User: PapB/FocB family fimbrial expression transcriptional regulator, from Enterobacteriaceae, offers a largely helical site where leucines, methionines and tyrosines lie among charged side chains. How can a 91-residue minibinder cover the greasy parts while accommodating the polar ones?

Target: MSSLLNGGKMFLHLRPGEVSDEMFYSLIDLSSIRSEKVVNALRDHFVESKRRVDVCSKYNVNPGYLSIKIKELQGINSKAINYYQHYNQKMGVTKIS

Starting binder: SEEEEEEEEEELNEEEQLEIVFVLIRDVPKLVEEVKKTGNEKKALKELKRIIKKEGPGLSREVKKIVLLIFRMLINQAKREAEEEEEEEEQ

The predicted pose of the binder on its target:
Amino acid sequence: MSSLLNGGKMFLHLRPGEVSDEMFYSLIDLSSIRSEKVVNALRDHFVESKRRVDVCSKYNVNPGYLSIKIKELQGINSKAINYYQHYNQKMGVTKIS
Amino acid sequence: SEEEEEEEEEELNEEEQLEIVFVLIRDVPKLVEEVKKTGNEKKALKELKRIIKKEGPGLSREVKKIVLLIFRMLINQAKREAEEEEEEEEQ
């Protein structure tokens, strides 16, 4: 495991089953995703660790469309991590001097 | 004299944003520690939202939501770290 994960354990990538319900809805709130069936499919995937094939079947969501929305949430996650790490690095560099 | 930084992405009052976000980000770990001890995420979230309203009226909606997302990330990680520490002690 990387020391970055131990040192603050921020998600570098969203992993199915490792996203809490509250974190998931925070990601949705930052996204443009509003369709109930797509949100429910994504929730089952990220929070309940259901496979993409299974959630697409259950909610009648196109697999290519779901893949695009998964990438959107991954991008939002990456943006938040970069924002947090960027701020921490700026504060740390100032203290070093 | 005004500072001019060569940042490709910054367009807003950087100094005010940094100060406010820094205060919010410093408070987030303290709230996370309280959740680790009490288990009460809802109380900590309400307190964070109160702090954002009080300290961050000039922040954009996106930045406020990013702070909230960071809170959720750290809570999730703290729970995972506690589970991993128990596994290491068993080995």
């Amino acid at each position: 495991m990387s020391s970055l994960l131990n040192g603050g354990k921020m998600f570098l990538h969203l992993r199915p089953g490792e996203v809490s319900d509250e974190m998931f809805y925070s990601l949705i709130d930052l996204s443009s995703i509003r369709s109930e069936k797509v949100v429910n499919a994504l929730r089952d995937h990220f929070v309940e660790s259901k496979r993409r094939v299974d959630v697409c079947s259950k909610y009648n969501v196109n697999p290519g469309y779901l893949s695009i929305k998964i990438k959107e949430l991954q991008g939002i996650n990456s943006k938040a991590i970069n924002y947090y790490q960027h701020y921490n690095q700026k504060m740390g560099v100032t203290k070093i001097s | 004299s005004e500072e001019e930084e060569e940042e490709e992405e910054e367009e807003l009052n950087e100094e005010e944003q940094l100060e406010i976000v820094f205060v919010l980000i410093r408070d987030v770990p303290k709230l996370v520690e309280e959740v680790k001890k009490t288990g009460n995420e809802k109380k900590a979230l309400k307190e964070l939202k109160r702090i954002i309203k009080k300290e961050g009226p000039g922040l954009s909606r996106e930045v406020k939501k990013i702070v909230l997302l960071i809170f959720r990330m750290l809570i999730n990680q703290a729970k995972r770290e506690a589970e991993e520490e128990e596994e290491e002690e068993e080995q």

Advisor: The starting design relies mainly on its third helix, which lays hydrophobic side chains against the target and forms salt bridges around them. Its first helix reaches the target's Tyr84 and Tyr87. All structures and binding outcomes here are computer predictions, not measurements. Each variant is made from, and compared with, the best design so far, called the incumbent.

User: The binder's Arg80, in the third helix, forms a salt bridge with the target's Glu18. Does Arg80His make it attach better?

Advisor: No, it is predicted to attach about as before, so the incumbent stays. Histidine rests against Glu18 without the salt bridge, and the binder's Leu74 picks up the target's Phe11. The charge pair seems dispensable, or its loss is offset.

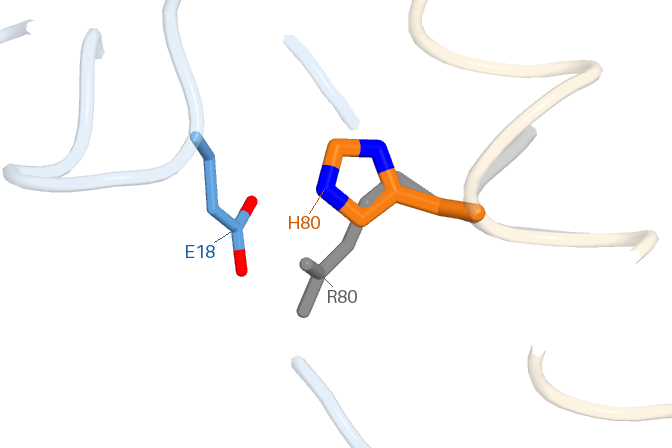
Arg80His beside the target's Glu18, with the old side chain gray, the new one orange and target residues blue. Here and below, any dashes link polar atoms that lie close in one sampled model; the text goes by what most predictions agree on, which may be fewer bonds.

User: The binder's Asn76, on the same helix, touches the target's Phe11 and hydrogen-bonds to the backbone of Glu18. What happens to binding with Asn76Asp?

Advisor: Predicted binding increases, and this variant becomes the incumbent. Aspartate hydrogen-bonds to the target's Ser20 instead, while the binder's Leu69 gains contact with the target's Met23. A carboxylate is a strong hydrogen-bond acceptor, which probably suits this loop serine.

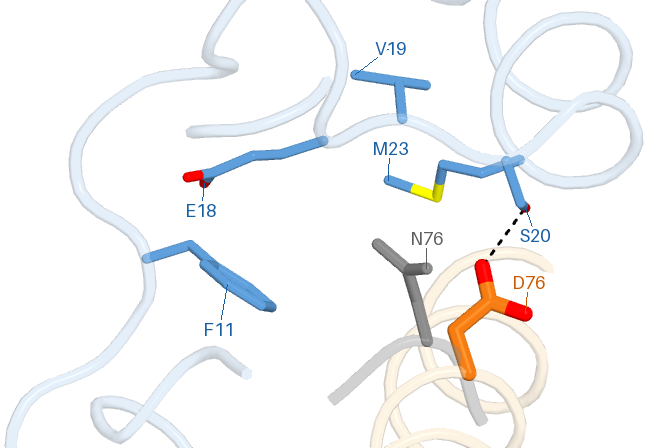
Asn76Asp with the target's Phe11, Glu18, Ser20 and Met23.

User: In the binder's third helix, Val63 grazes the target's Tyr83, and Arg72 lies against its Glu22 and Met23. What is the verdict on Val63Leu+Arg72Trp?

Advisor: Favourable; computed binding goes up, and both edits are kept. Leucine sits more fully against Tyr83, tryptophan covers Glu22 and Met23, and the binder's Asp76 adds contacts with the target's Ser20 backbone and Met23. Broader nonpolar coverage may explain the gain, though neither edit can be credited alone.

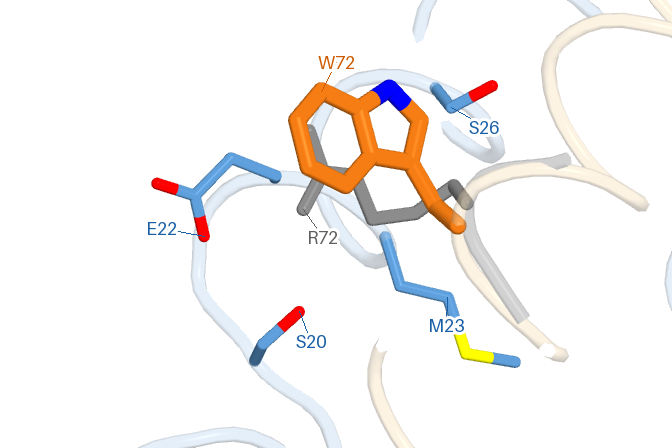
Arg72Trp with the target's Ser20, Glu22, Met23 and Ser26.

User: The binder's Trp72 and Asp76 now hold the target's Ser20, Glu22 and Met23 between them. Does Trp72Ser+Asp76Gly improve attachment?

Advisor: No, the modelled attachment is far weaker, and the incumbent stands. Serine keeps only Met23, and glycine makes no lasting contact. The pair removes both a broad ring and the hydrogen bonds to Ser20, and glycine may also loosen the helix.

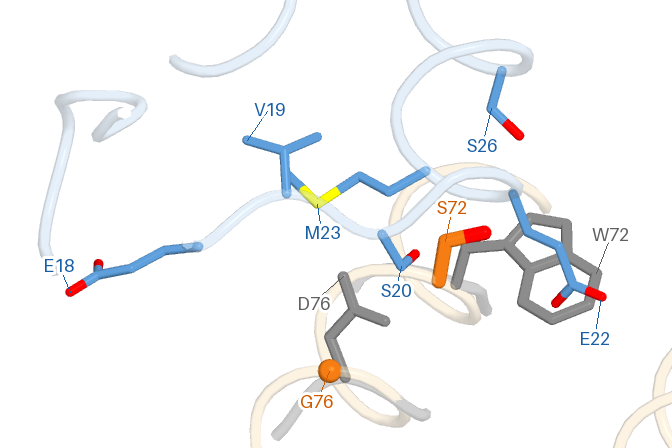
Trp72Ser+Asp76Gly with the target's Glu18, Ser20, Glu22 and Met23.

User: Arg26, in the binder's first helix, leans on the target's Tyr87. What does Arg26His do to binding?

Advisor: Binding is predicted to increase, so His26 joins the incumbent. It keeps the packing and adds a hydrogen bond to Tyr87, plausibly because a compact polar ring can do both at once. Farther away, the binder's Arg80 gains a hydrogen bond to the target's Glu18 backbone.

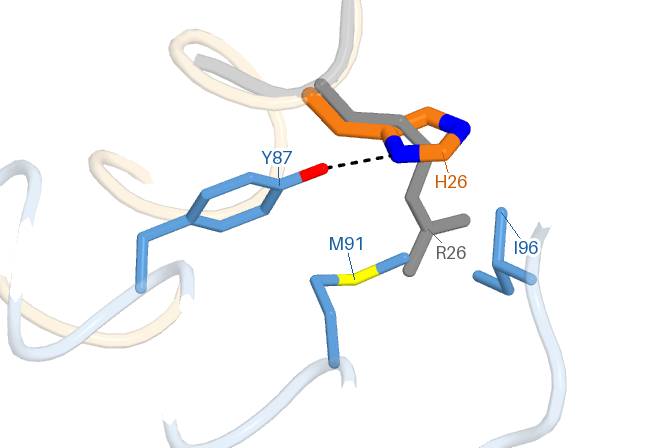
Arg26His with the target's Tyr87, Met91 and Ile96.

User: The binder's Leu69 nestles among the target's Met23, Ser26, Leu27, Leu30 and Ala80, while the binder's Glu84 has no stable contact. How would you judge Leu69Phe+Glu84Asp?

Advisor: Strongly unfavourable; predicted binding falls a long way, and neither edit is kept. Phenylalanine touches the same residues plus the target's Asn77, and Asp84 stays off the interface. The ring may be too bulky for this hollow, but the contacts show no loss, and aspartate's lower helix propensity could contribute.

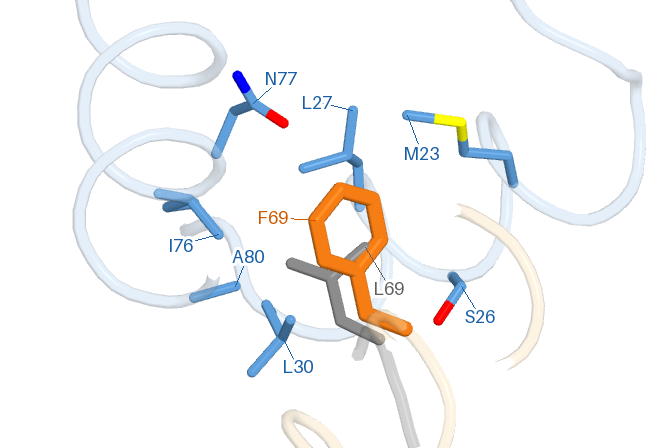
Leu69Phe among the target's Met23, Ser26, Leu27, Leu30, Asn77 and Ala80.

User: Leu18, in the binder's first helix, rests on the target's Tyr83. Does the binder attach better after Leu18Arg?

Advisor: No, it is expected to attach less well, so leucine stays. Arginine only brushes Tyr83, suggesting that a flexible, charged side chain covers this ring less effectively than a hydrophobic one.

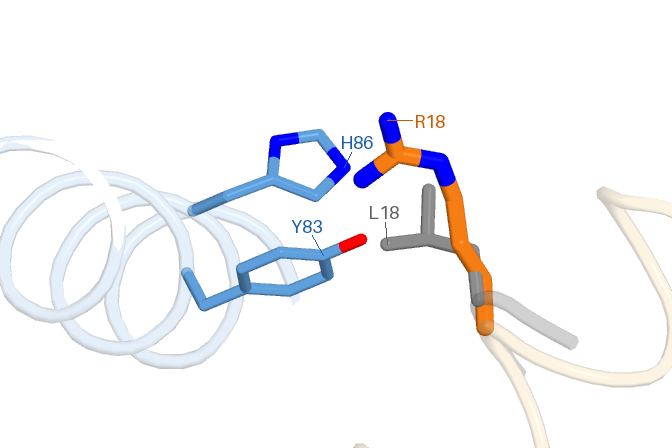
Leu18Arg with the target's Tyr83 and His86.

User: One turn along, the binder's Phe22 contacts the target's His86, Tyr87 and Lys90. What happens with Phe22Leu?

Advisor: Modelled binding stays put, and so does the incumbent. Leucine reaches the same residues, so an aromatic ring appears unnecessary here.

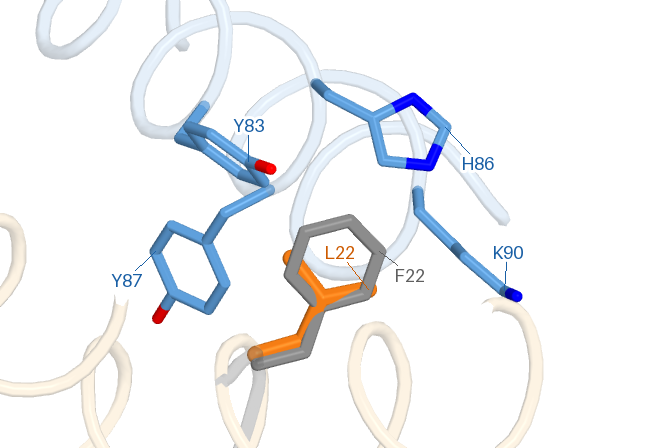
Phe22Leu with the target's Tyr83, His86, Tyr87 and Lys90.

User: In the binder's third helix, Lys65 lies against the target's Asp29 and Leu30 and hydrogen-bonds to the Asp29 backbone. The binder's Leu68 skims the target's Ser26. What is the verdict on Lys65Trp+Leu68Phe?

Advisor: Unfavourable; computed binding drops sharply, and the pair is discarded. Tryptophan still touches Asp29 and Leu30 but loses the hydrogen bond, while phenylalanine finds no steady partner. Removing a positive charge beside an aspartate is a plausible cost, although the two edits cannot be separated.

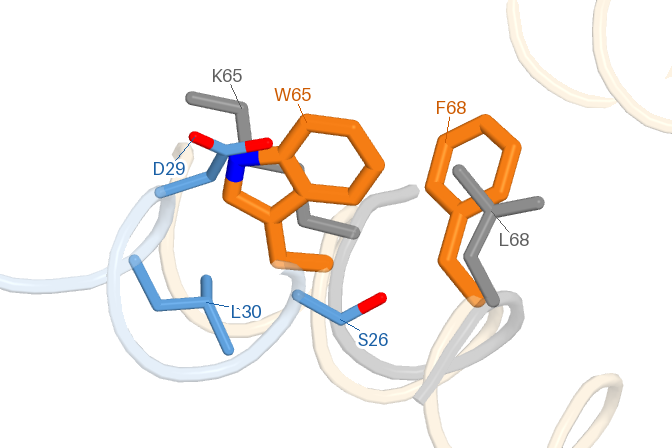
Lys65Trp+Leu68Phe with the target's Ser26, Asp29 and Leu30.

User: Take the binder's Leu68 again, just reaching the target's Ser26, and its Asp76, bonded to the target's Ser20 and touching Met23. Does Leu68Asn+Asp76Arg give better attachment?

Advisor: No, predicted attachment is weaker, leaving the incumbent in place. Asparagine hydrogen-bonds to Ser26, and arginine turns to the backbone of the target's Gly17 and Glu18. The binder's Arg80 loses its own bond to that backbone. The new bonds may not repay the lost hold on Ser20.

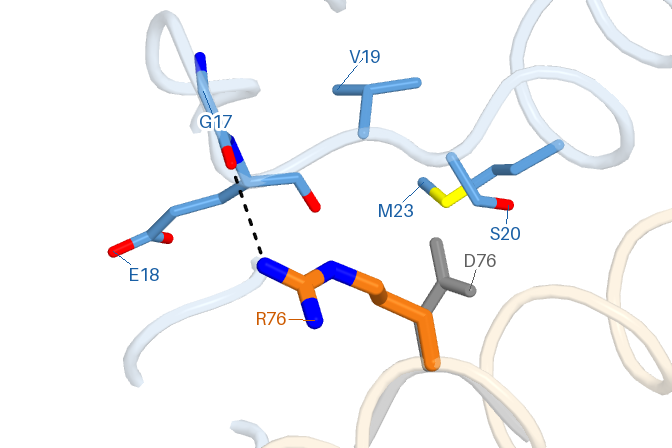
Asp76Arg with the target's Gly17, Glu18, Ser20 and Met23.

User: Leu48, in the binder's second helix, has no steady target contact, and Gln77, in the third, grazes the target's Lys9 and Met10. What happens to binding with Leu48Phe+Gln77Ala?

Advisor: Predicted binding increases, and both edits carry forward. Phe48 remains off the interface and Ala77 grazes the same residues, so the contacts do not explain the gain. Better internal packing or alanine's preference for helices might contribute.

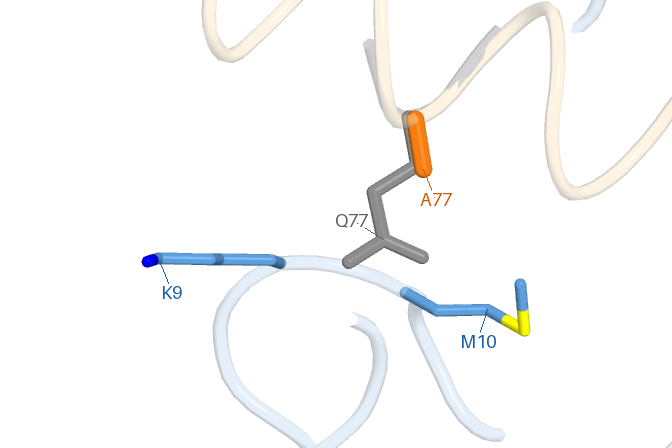
Gln77Ala with the target's Lys9 and Met10.

User: In this incumbent, the binder's Phe22 still meets the target's His86, Tyr87 and Lys90. How does Phe22Leu rate now?

Advisor: Neutral; modelled binding is flat, and phenylalanine stays. Leucine again keeps those partners, and the binder's Val21 and Ile25 gain contact with the target's Tyr83 without evident benefit. Either hydrophobic side chain seems adequate.

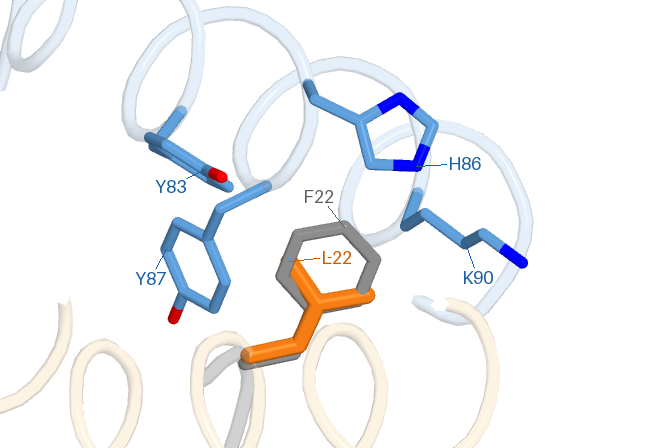
Phe22Leu beside the target's Tyr83, His86, Tyr87 and Lys90.

User: Lys42, in the binder's second helix, makes no lasting contact with the target. Does Lys42Gln help it attach?

Advisor: No, predicted attachment is about as before, and the edit is not kept. Glutamine only brushes the target's Glu22, probably too lightly to matter.

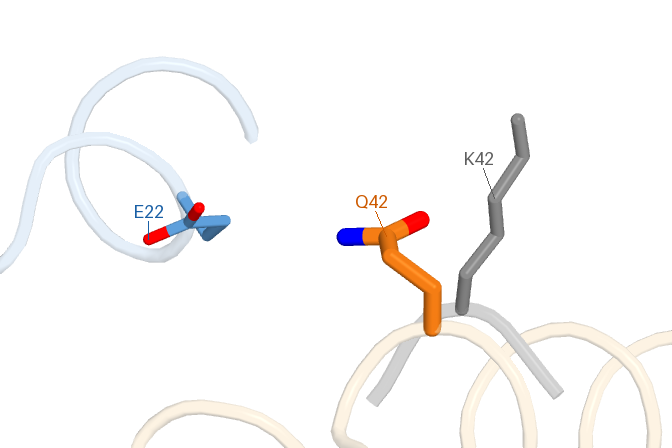
Lys42Gln near the target's Glu22.

User: Leu74, in the binder's third helix, sits against the target's Met10 and Tyr84. What does Leu74Pro do?

Advisor: Computed binding decreases, so leucine stays. Proline loses both partners, and contacts gained elsewhere evidently do not compensate. Lacking a backbone NH, it may also distort the main binding helix.

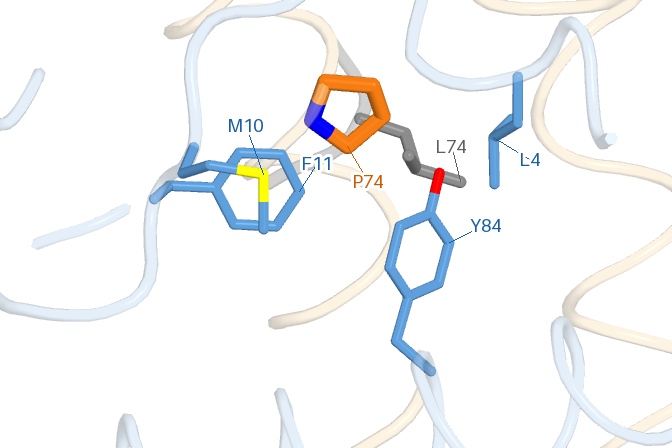
Leu74Pro with the target's Leu4, Met10, Phe11 and Tyr84.

User: The binder's Ile25 touches the target's Tyr84 and Tyr87, and its Ile70 touches the target's Ala80 and Tyr84. What is the verdict on Ile25Phe+Ile70Phe?

Advisor: Unfavourable; predicted binding goes down, and both isoleucines remain. Phe25 adds the target's Tyr83, but Phe70 loses Ala80. The binder's His26 also stops packing against Tyr87, and its Leu74 against Tyr84. Together the larger rings probably crowd their neighbours off the tyrosines.

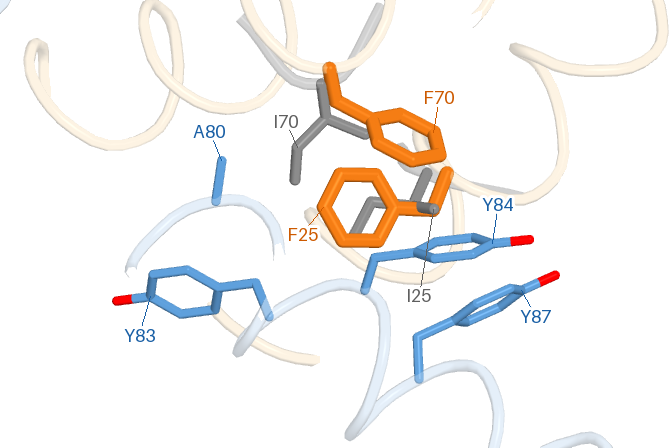
Ile25Phe+Ile70Phe with the target's Ala80, Tyr83, Tyr84 and Tyr87.

User: The binder's His26 both rests on and hydrogen-bonds to the target's Tyr87. Does His26Ile make it attach better?

Advisor: No, it is predicted to attach less well, and histidine stays. Isoleucine keeps the packing but cannot make the hydrogen bond. Arginine also only packed here and also trails histidine, which suggests that the bond matters.

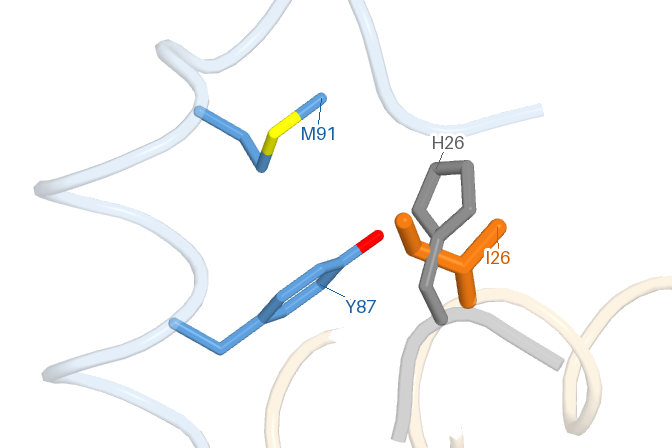
His26Ile with the target's Tyr87 and Met91.

User: Which design is best overall?

Advisor: It is the one carrying Arg26His+Leu48Phe+Val63Leu+Arg72Trp+Asn76Asp+Gln77Ala. Its predicted binding is far better than that of the starting design, and its interface is modelled with confidence.

Final binder: SEEEEEEEEEELNEEEQLEIVFVLIHDVPKLVEEVKKTGNEKKALKEFKRIIKKEGPGLSRELKKIVLLIFWMLIDAAKREAEEEEEEEEQ

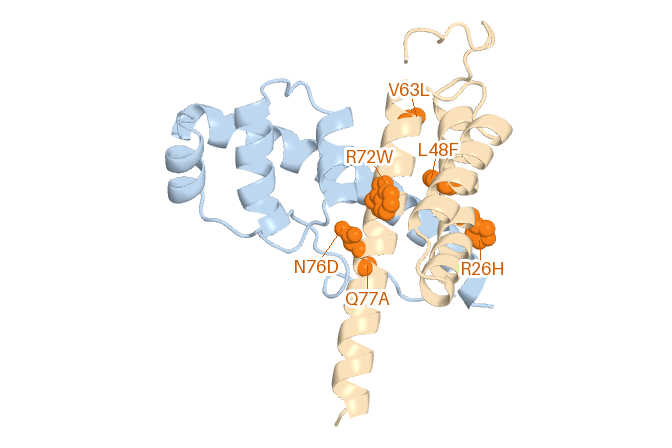
The final complex, with the target pale blue, the binder pale orange and side chains that differ from the start as orange spheres.

User: What does this target want from a binder?

Advisor: The predictions favor a helix with a well-fitted hydrophobic face. The binder's Ile66, Leu69, Ile70, Met73 and Leu74 cover the target's Met10, Met23, Leu27, Leu30, Ala80 and Tyr84, although Ile66 and Met73 are never varied. Beside them, the target's Tyr83 and Tyr87 suit the binder's Leu18, Ile25 and Leu63, with either phenylalanine or leucine at binder position 22. The binder's Trp72, introduced together with Leu63, covers the target's Glu22 and Met23.

At the edges, the predictions favor specific polar partners, most clearly the binder's Asp76 for the target's Ser20 and its His26 for the target's Tyr87. The binder's Lys65 and Glu62 also form salt bridges with the target's Asp29 and Lys79, respectively, though neither is tested alone.

They disfavor arginine at binder position 18, proline at 74 and isoleucine at 26. On the less certain evidence of paired edits, they also argue against bulky aromatics at 25, 65, 68, 69 and 70, shrinking 72 and 76 together, and reversing the charge at 76.